Client: What is the target, and where does the binder sit?

Consultant: It is ribosomal protein L7ae from a Candidatus Woesearchaeota archaeon. The site is a mostly helical surface mixing hydrophobic and charged side chains, and the binder is a 72-residue, three-helix miniprotein.

Client: Here is the target: MDSAYEAVELAAKNGKIKKGTNEVTKAIEKGKAKLVVIAKDISPPEITMHLPLLSKEKGIECVEVDSKEELGAAAGLPVGTAAIAVLDLPGGMPKQAKSKPKKEVEAPKEEAKPEAPKEAPKEEAKPEAPKEESKTEEPKGE

And the starting binder: GRFRREFTRGFKLLARLLIRMLRNGRLNEEIWSGFHGFRTYARNSRELRSVYRELARIFRRVKRLHDEYMRQ

Structure prediction before any mutation:
Amino acid sequence: MDSAYEAVELAAKNGKIKKGTNEVTKAIEKGKAKLVVIAKDISPPEITMHLPLLSKEKGIECVEVDSKEELGAAAGLPVGTAAIAVLDLPGGMPKQAKSKPKKEVEAPKEEAKPEAPKEAPKEEAKPEAPKEESKTEEPKGE
Amino acid sequence: GRFRREFTRGFKLLARLLIRMLRNGRLNEEIWSGFHGFRTYARNSRELRSVYRELARIFRRVKRLHDEYMRQ
Repeated sequence: MDSAYEAVELAAKNGKIKKGTNEVTKAIEKGKAKLVVIAKDISPPEITMHLPLLSKEKGIECVEVDSKEELGAAAGLPVGTAAIAVLDLPGGMPKQAKSKPKKEVEAPKEEAKPEAPKEAPKEEAKPEAPKEESKTEEPKGE
Repeated sequence: GRFRREFTRGFKLLARLLIRMLRNGRLNEEIWSGFHGFRTYARNSRELRSVYRELARIFRRVKRLHDEYMRQ
């Protein structure tokens, strides 16, 4: 088993997953989860802030993946999801979960840093405005 | 200590976002699920036991607005 997406896909075929942050939290608490998968591109990031800590407390492997859309697709969902709990690992623990990524070690170029990305100053006119909130605010404050 | 403060701050942030969304006739399911997960976690956490009553009151307030939203 090479990736967390594959572990999710395989477990999902047998209904051995829990989808969504609340259900994942419950699965960890009950000791049902064998692997927890969290998306990094979630907004706001607080949605899943407790899951790595809870997983560590319960001795459950917790892996971050880059895309909530791909994670949702792996789980058979029509939309992205912030978190999946894998209840069974028929293909074994994925290699991605066995290696603990250290972001500093993999911060290759300074673009992971500041300027290169998109520090277009005008973009901050909508500070952290996820797309869903643009309508909630309605005011031009977006 | 620090975890309790950070968790409480995050919980309150999610609550404020949800209340604003619900007042504007909107709901973000990911944020709602995350907020619900915070309450589920806090219910069973020894570290959060001392603040759980406050968090539960906040949760019930948001849930009441959520239930009203779902009836529409």

Consultant: All structures and effects on binding here are a prediction model's presumably sensible estimates, not measurements. Each mutant is compared with its parent, the best design so far. Residues are the binder's unless assigned to the target.

Client: What about F38M with E47R? F38 rests against target E46, M49 and H50; E47 has no steady contact.

Consultant: The pair is predicted to destabilize the complex, so the parent stays. No reliable pose emerges, and neither mutation can be blamed alone.

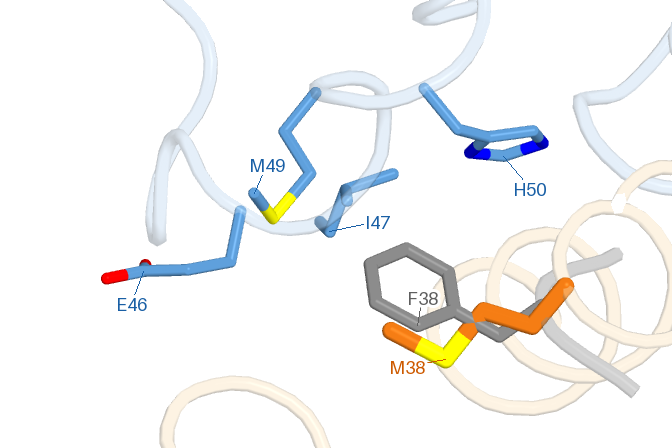
F38M is overlaid on the parent's pose near target E46, M49 and H50, with the old side chain gray, the new orange and target residues blue. Dashes in these pictures mark polar contacts in a single prediction; the text goes by what most predictions agree on, which may be fewer bonds.

Client: And G10F with E30D? G10 grazes target E46 and M49, while E30 forms a salt bridge with target K68.

Consultant: This is predicted to destabilize the complex, leaving its arrangement uncertain. Phenylalanine may crowd the interface, or the shorter aspartate may reach the lysine poorly.

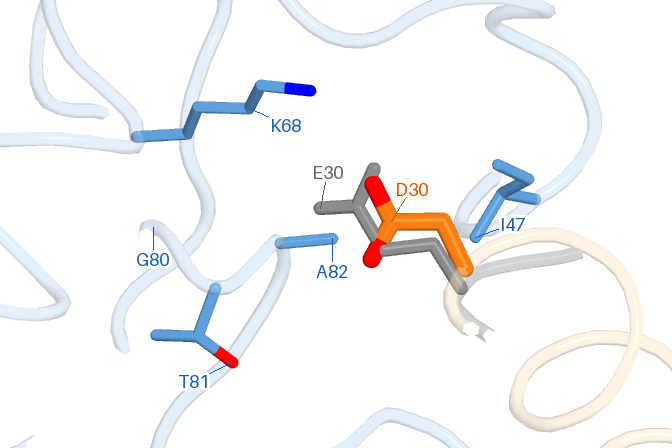
E30D is overlaid on the parent's pose near target K68.

Client: What of H36Q, T40Y and E47R? H36 touches target N22, T40 hydrogen-bonds to it and touches target T25, and E47 has no regular partner.

Consultant: They are predicted to stabilize the complex greatly, and this mutant becomes the parent. The pose shifts, loosening F7 from target H50. Q36 still meets target N22, Y40 spreads over target T25, K26 and E29, and R47 pairs with target E57. Broader packing and complementary charge probably help, though their shares are unknown.

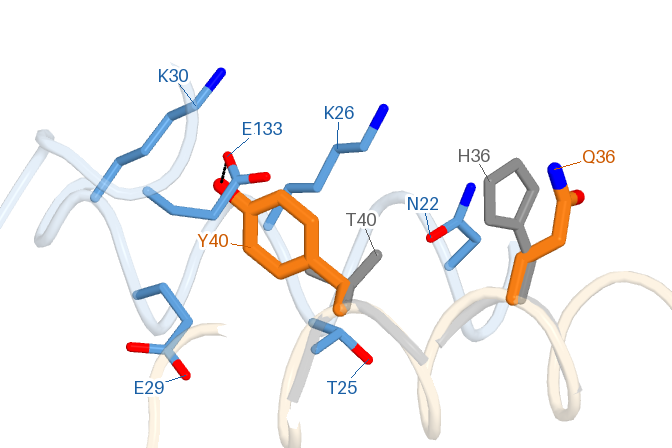
T40Y and H36Q appear in the new pose with target N22, T25, K26 and E29.

Client: How do I31V, F38S and R60V fare? I31 contacts target P44 and I47, F38 covers target E46, M49 and H50, and R60 has no lasting contact.

Consultant: They are predicted to destabilize the complex severely, and no pose is dependable. The smaller residues at 31 and 38 plausibly give up hydrophobic packing.

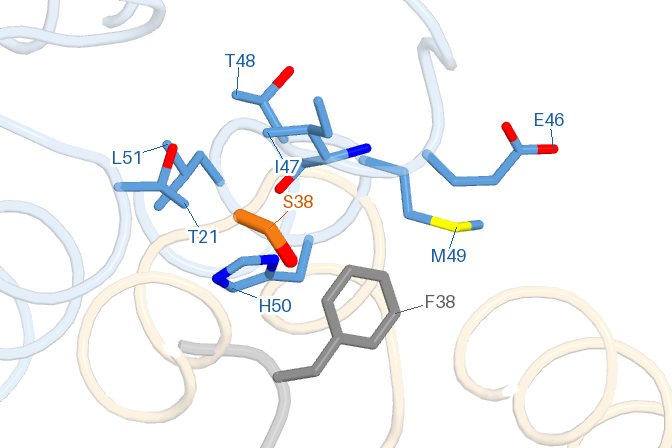
F38S is overlaid on the parent's pose near target E46, M49 and H50.

Client: And F7V with R9F? F7 brushes target H50, and R9 makes a salt bridge with target E46.

Consultant: Strong destabilization is predicted, with no clear placement. Phenylalanine cannot replace arginine's charge, which may matter, as may the smaller side chain at 7.

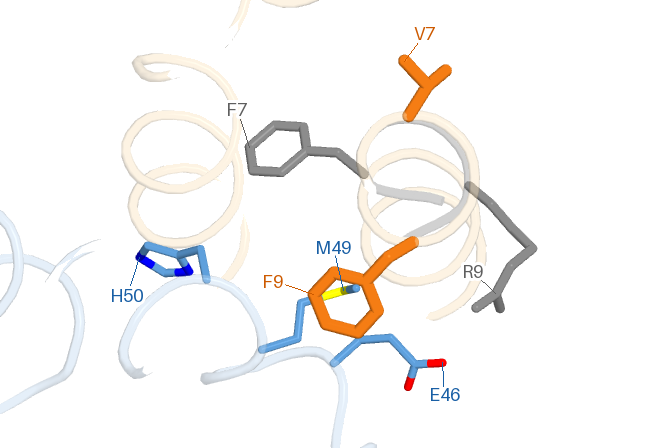
R9F and F7V are overlaid on the parent's pose near target E46, M49 and H50.

Client: What about G37N, R43N and R47N? G37 lightly touches target N22, T25 and H50, R43 has no steady partner, and R47 pairs with target E57.

Consultant: These are predicted to destabilize the complex greatly. The pose is unresolved, but asparagine may not fit where glycine sits, and it cannot keep the salt bridge at 47.

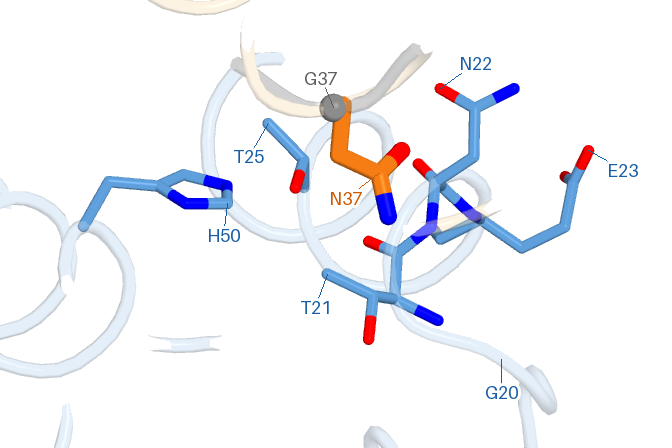
G37N is overlaid on the parent's pose near target N22, T25 and H50.

Client: And R26E with R43K? Neither arginine, in a loop and helix 2 respectively, consistently touches the target.

Consultant: Predicted stability is about unchanged, so the parent stays. The pose shifts and F7 settles against target H50. Both new residues remain outside the interface, which probably explains the tolerance.

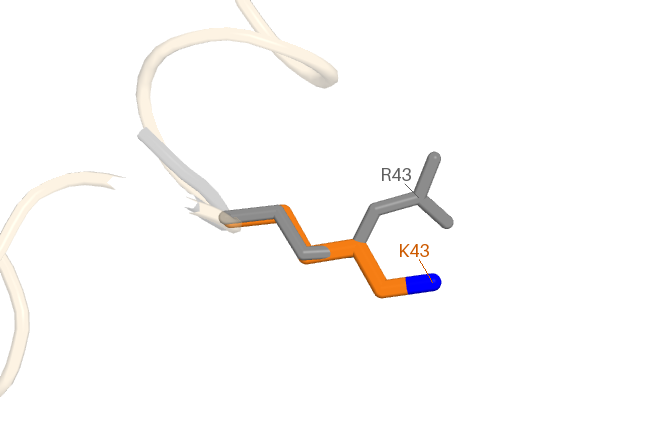
R43K appears in the new pose, with no target residue close enough to draw.

Client: What do E30Q and F38L do? E30 pairs with target K68; F38 lies against target E46, M49 and H50.

Consultant: They are predicted to destabilize the complex sharply, without a trustworthy pose. Neutral glutamine cannot form the salt bridge, a likely cost, and leucine's branched shape may fit poorly.

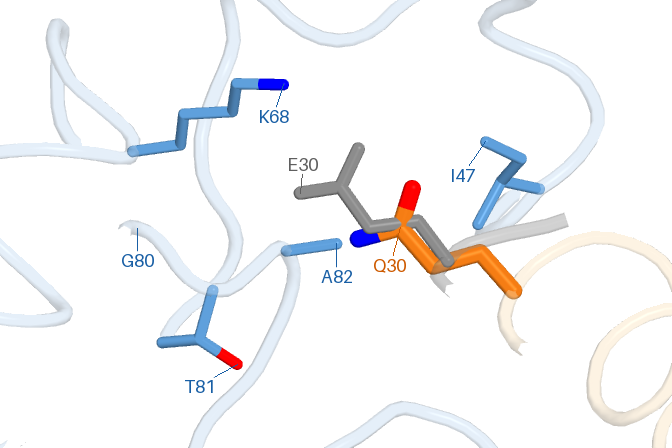
E30Q is overlaid on the parent's pose near target K68.

Client: How about R9N, E30V and Q36H? R9 and E30 form salt bridges with target E46 and K68, and Q36 touches target N22.

Consultant: A large destabilization is predicted, and the binder cannot be placed reliably. Losing both charge pairs seems a likelier cause than restoring the starting histidine.

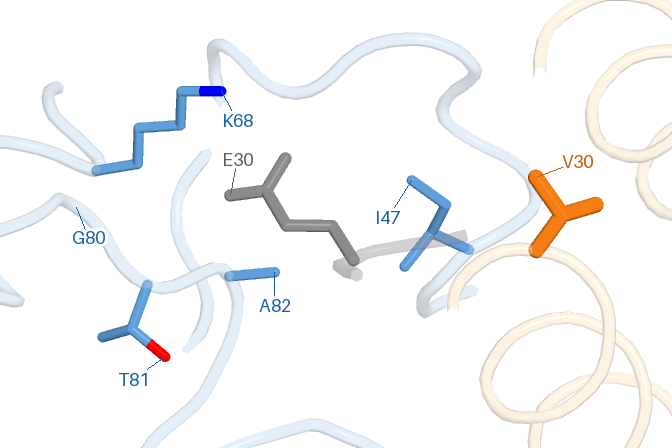
E30V is overlaid on the parent's pose near target I47 and K68.

Client: And Q36E, R43G and A56L? Of these, only Q36 steadily contacts the target, at its N22.

Consultant: The set is predicted to destabilize the complex heavily. With no firm pose, contacts do not explain why, though glycine could weaken helix 2.

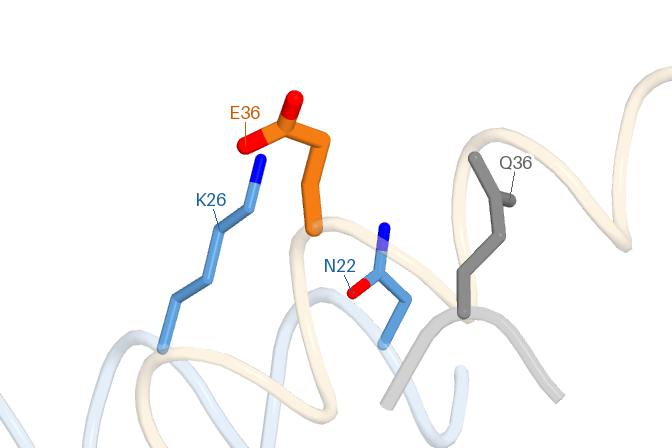
Q36E is overlaid on the parent's pose near target N22 and K26.

Client: What of F3V with G37S? F3 leans on target L53, and G37 skims target N22, T25 and H50.

Consultant: Together they are predicted to destabilize the complex greatly, leaving the pose in doubt. Valine may be too short to reach the leucine, and even serine may crowd position 37.

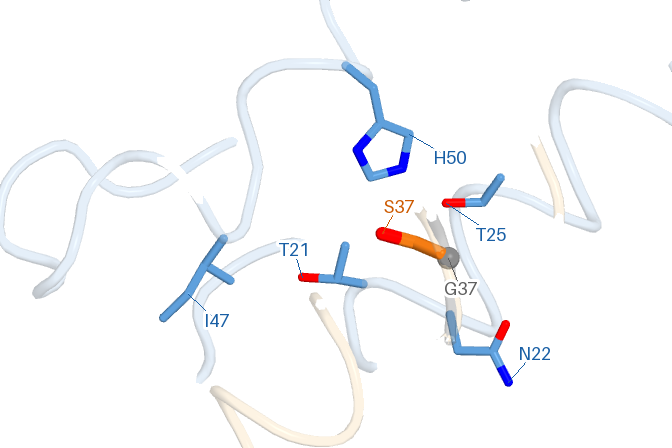
G37S is overlaid on the parent's pose near target N22, T25 and H50.

Client: And E30Q with Y41M? E30 pairs with target K68. Y41 touches target H50, L54 and E57, hydrogen-bonding to that glutamate.

Consultant: This mutant is predicted to destabilize the complex strongly. In a shifted pose, Q30 hydrogen-bonds to the backbone of target G80, M41 retains target H50 and L54, and F7 meets target H50. These contacts apparently cannot make up for the salt bridge and the tyrosine's hydrogen bond.

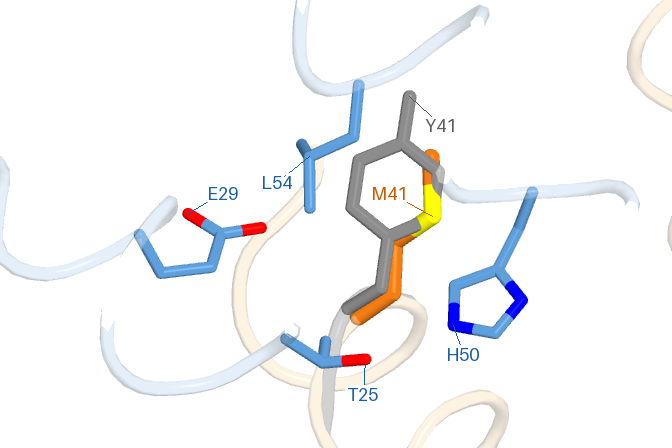
Y41M appears in the new pose with target H50 and L54.

Client: How do R9Y, I31L and R43N fare? R9 pairs with target E46, I31 sits on target P44 and I47, and R43 lacks a steady contact.

Consultant: Severe destabilization is predicted, with no credible pose. Removing the charge at 9 is again a suspect, although leucine's different branching could also matter.

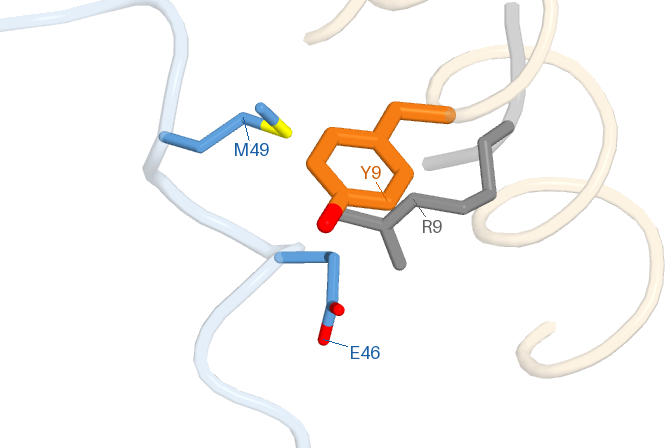
R9Y is overlaid on the parent's pose near target E46 and M49.

Client: What about F3M with F38M? F3 touches target L53; F38 touches target E46, M49 and H50.

Consultant: The pair is predicted to stabilize the complex greatly and is carried forward into a new parent. The pose shifts, with M3 on target L53 and M38 on target M49 and H50. Flexible methionines may fit these surfaces better, though the contacts alone do not explain the gain. F38M also appears in an earlier losing pair, so its effect may depend on context, or F3M may supply the benefit.

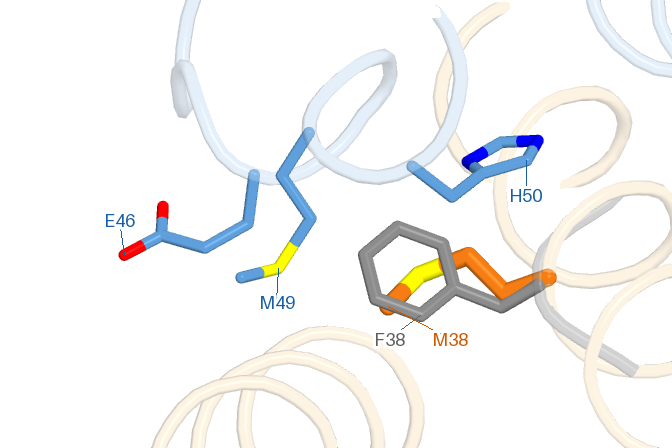
F38M appears in the new pose with target E46, M49 and H50.

Client: And L14Y, S33K and R47E? L14 contacts target P44, E46 and I47, S33 hydrogen-bonds to the backbone of target T21 and N22, and R47 pairs with target E57.

Consultant: They are predicted to destabilize the complex severely, and placement is uncertain. Tyrosine and lysine may be too bulky, while glutamate at 47 would face a like charge.

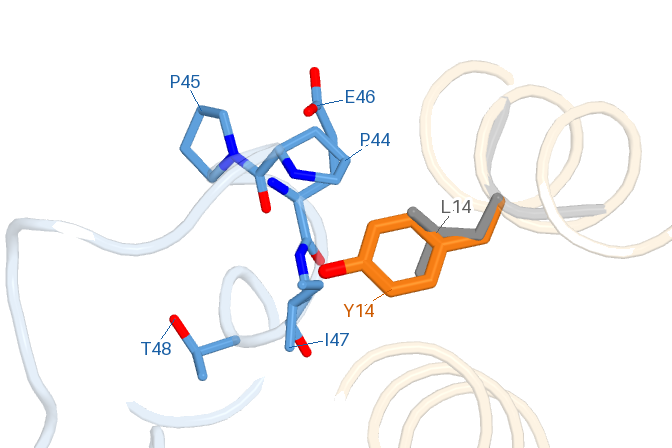
L14Y is overlaid on the parent's pose near target P44, E46 and I47.

Client: What of Y40M with L65N? Y40 covers target T25, K26 and E29; L65, in helix 3, has no regular target contact.

Consultant: The prediction is strong destabilization without a settled pose. Methionine may not match the ring's broad packing, or asparagine may disturb the binder's own fold.

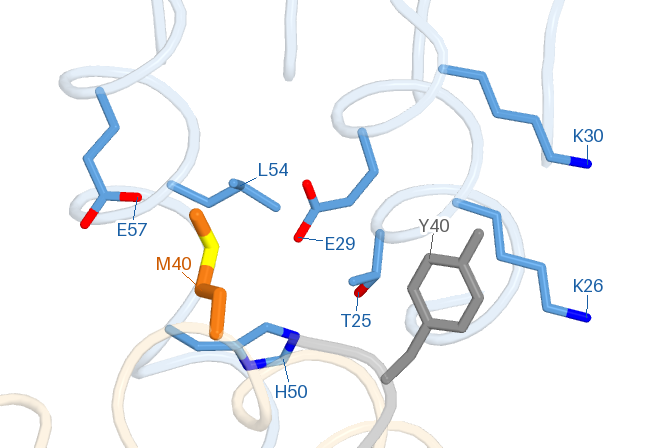
Y40M is overlaid on the parent's pose near target T25, K26 and E29.

Client: How about R23K with S33D? R23 touches target P139, and S33 bonds to the backbone of target T21 and N22.

Consultant: They are predicted to leave stability much the same, so the parent stays. As the pose shifts, K23 loses the proline contact and E30 gains one with target A82. D33 still hydrogen-bonds to both backbone positions, suggesting that another short acceptor can serve here.

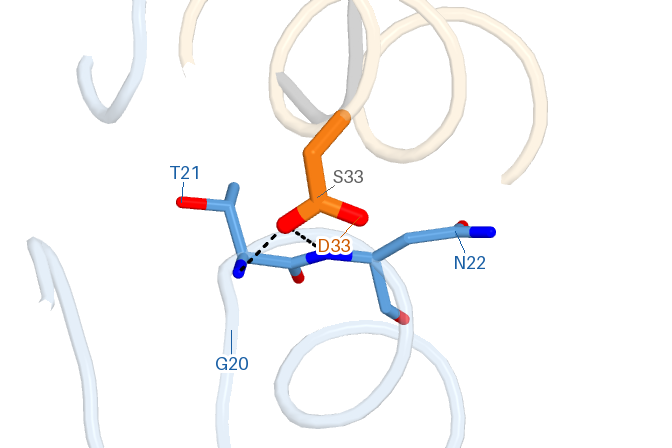
S33D appears in the new pose with target G20, T21 and N22.

Client: And L13F, L14E and E30D? L13 touches target E46, L14 contacts target P44, E46 and I47, and E30 pairs with target K68.

Consultant: These are predicted to destabilize the complex greatly, with no convincing pose. Glutamate at 14 would put charge on a hydrophobic patch beside another acid, and shortening E30 may add to the cost.

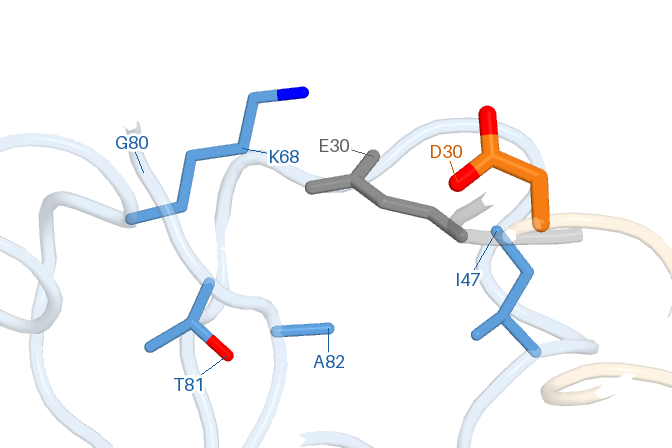
E30D is overlaid on the parent's pose near target K68 and A82.

Client: Which design comes out best?

Consultant: The one carrying F3M, H36Q, F38M, T40Y and E47R, predicted to form a far more stable complex than the start: GRMRREFTRGFKLLARLLIRMLRNGRLNEEIWSGFQGMRYYARNSRRLRSVYRELARIFRRVKRLHDEYMRQ

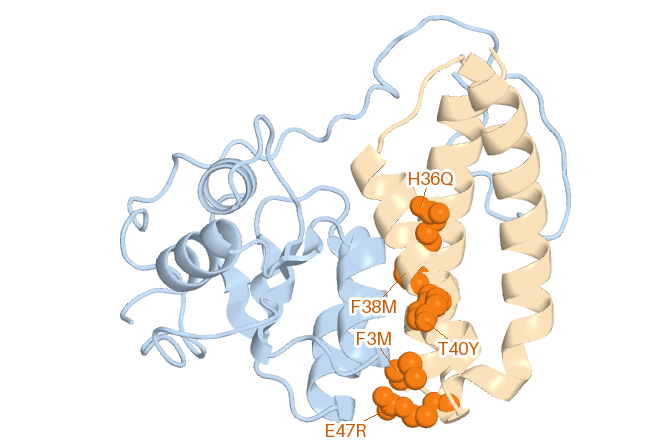
The whole final complex shows the target pale blue, the binder pale orange and side chains differing from the start as orange spheres.

Client: What does this target want from a binder?

Consultant: Since mutations come in groups, individual preferences are inferences. The predictions favor hydrophobic packing, with L14 and I31 on target P44 and I47, and methionines at 3 and 38 on target L53, M49 and H50. Along helix 2, they favor a short hydrogen-bond acceptor at 33, glycine at 37, and tyrosines at 40 and 41. They also favor complementary charges: E30 facing target K68, R47 facing target E57, and probably R9, which pairs with target E46 in an earlier parent.

Positions 23, 26 and 43 appear to tolerate some change. The predictions argue against shortening or neutralizing E30, adding bulk at 33 or 37, and putting small or polar side chains at the hydrophobic contacts.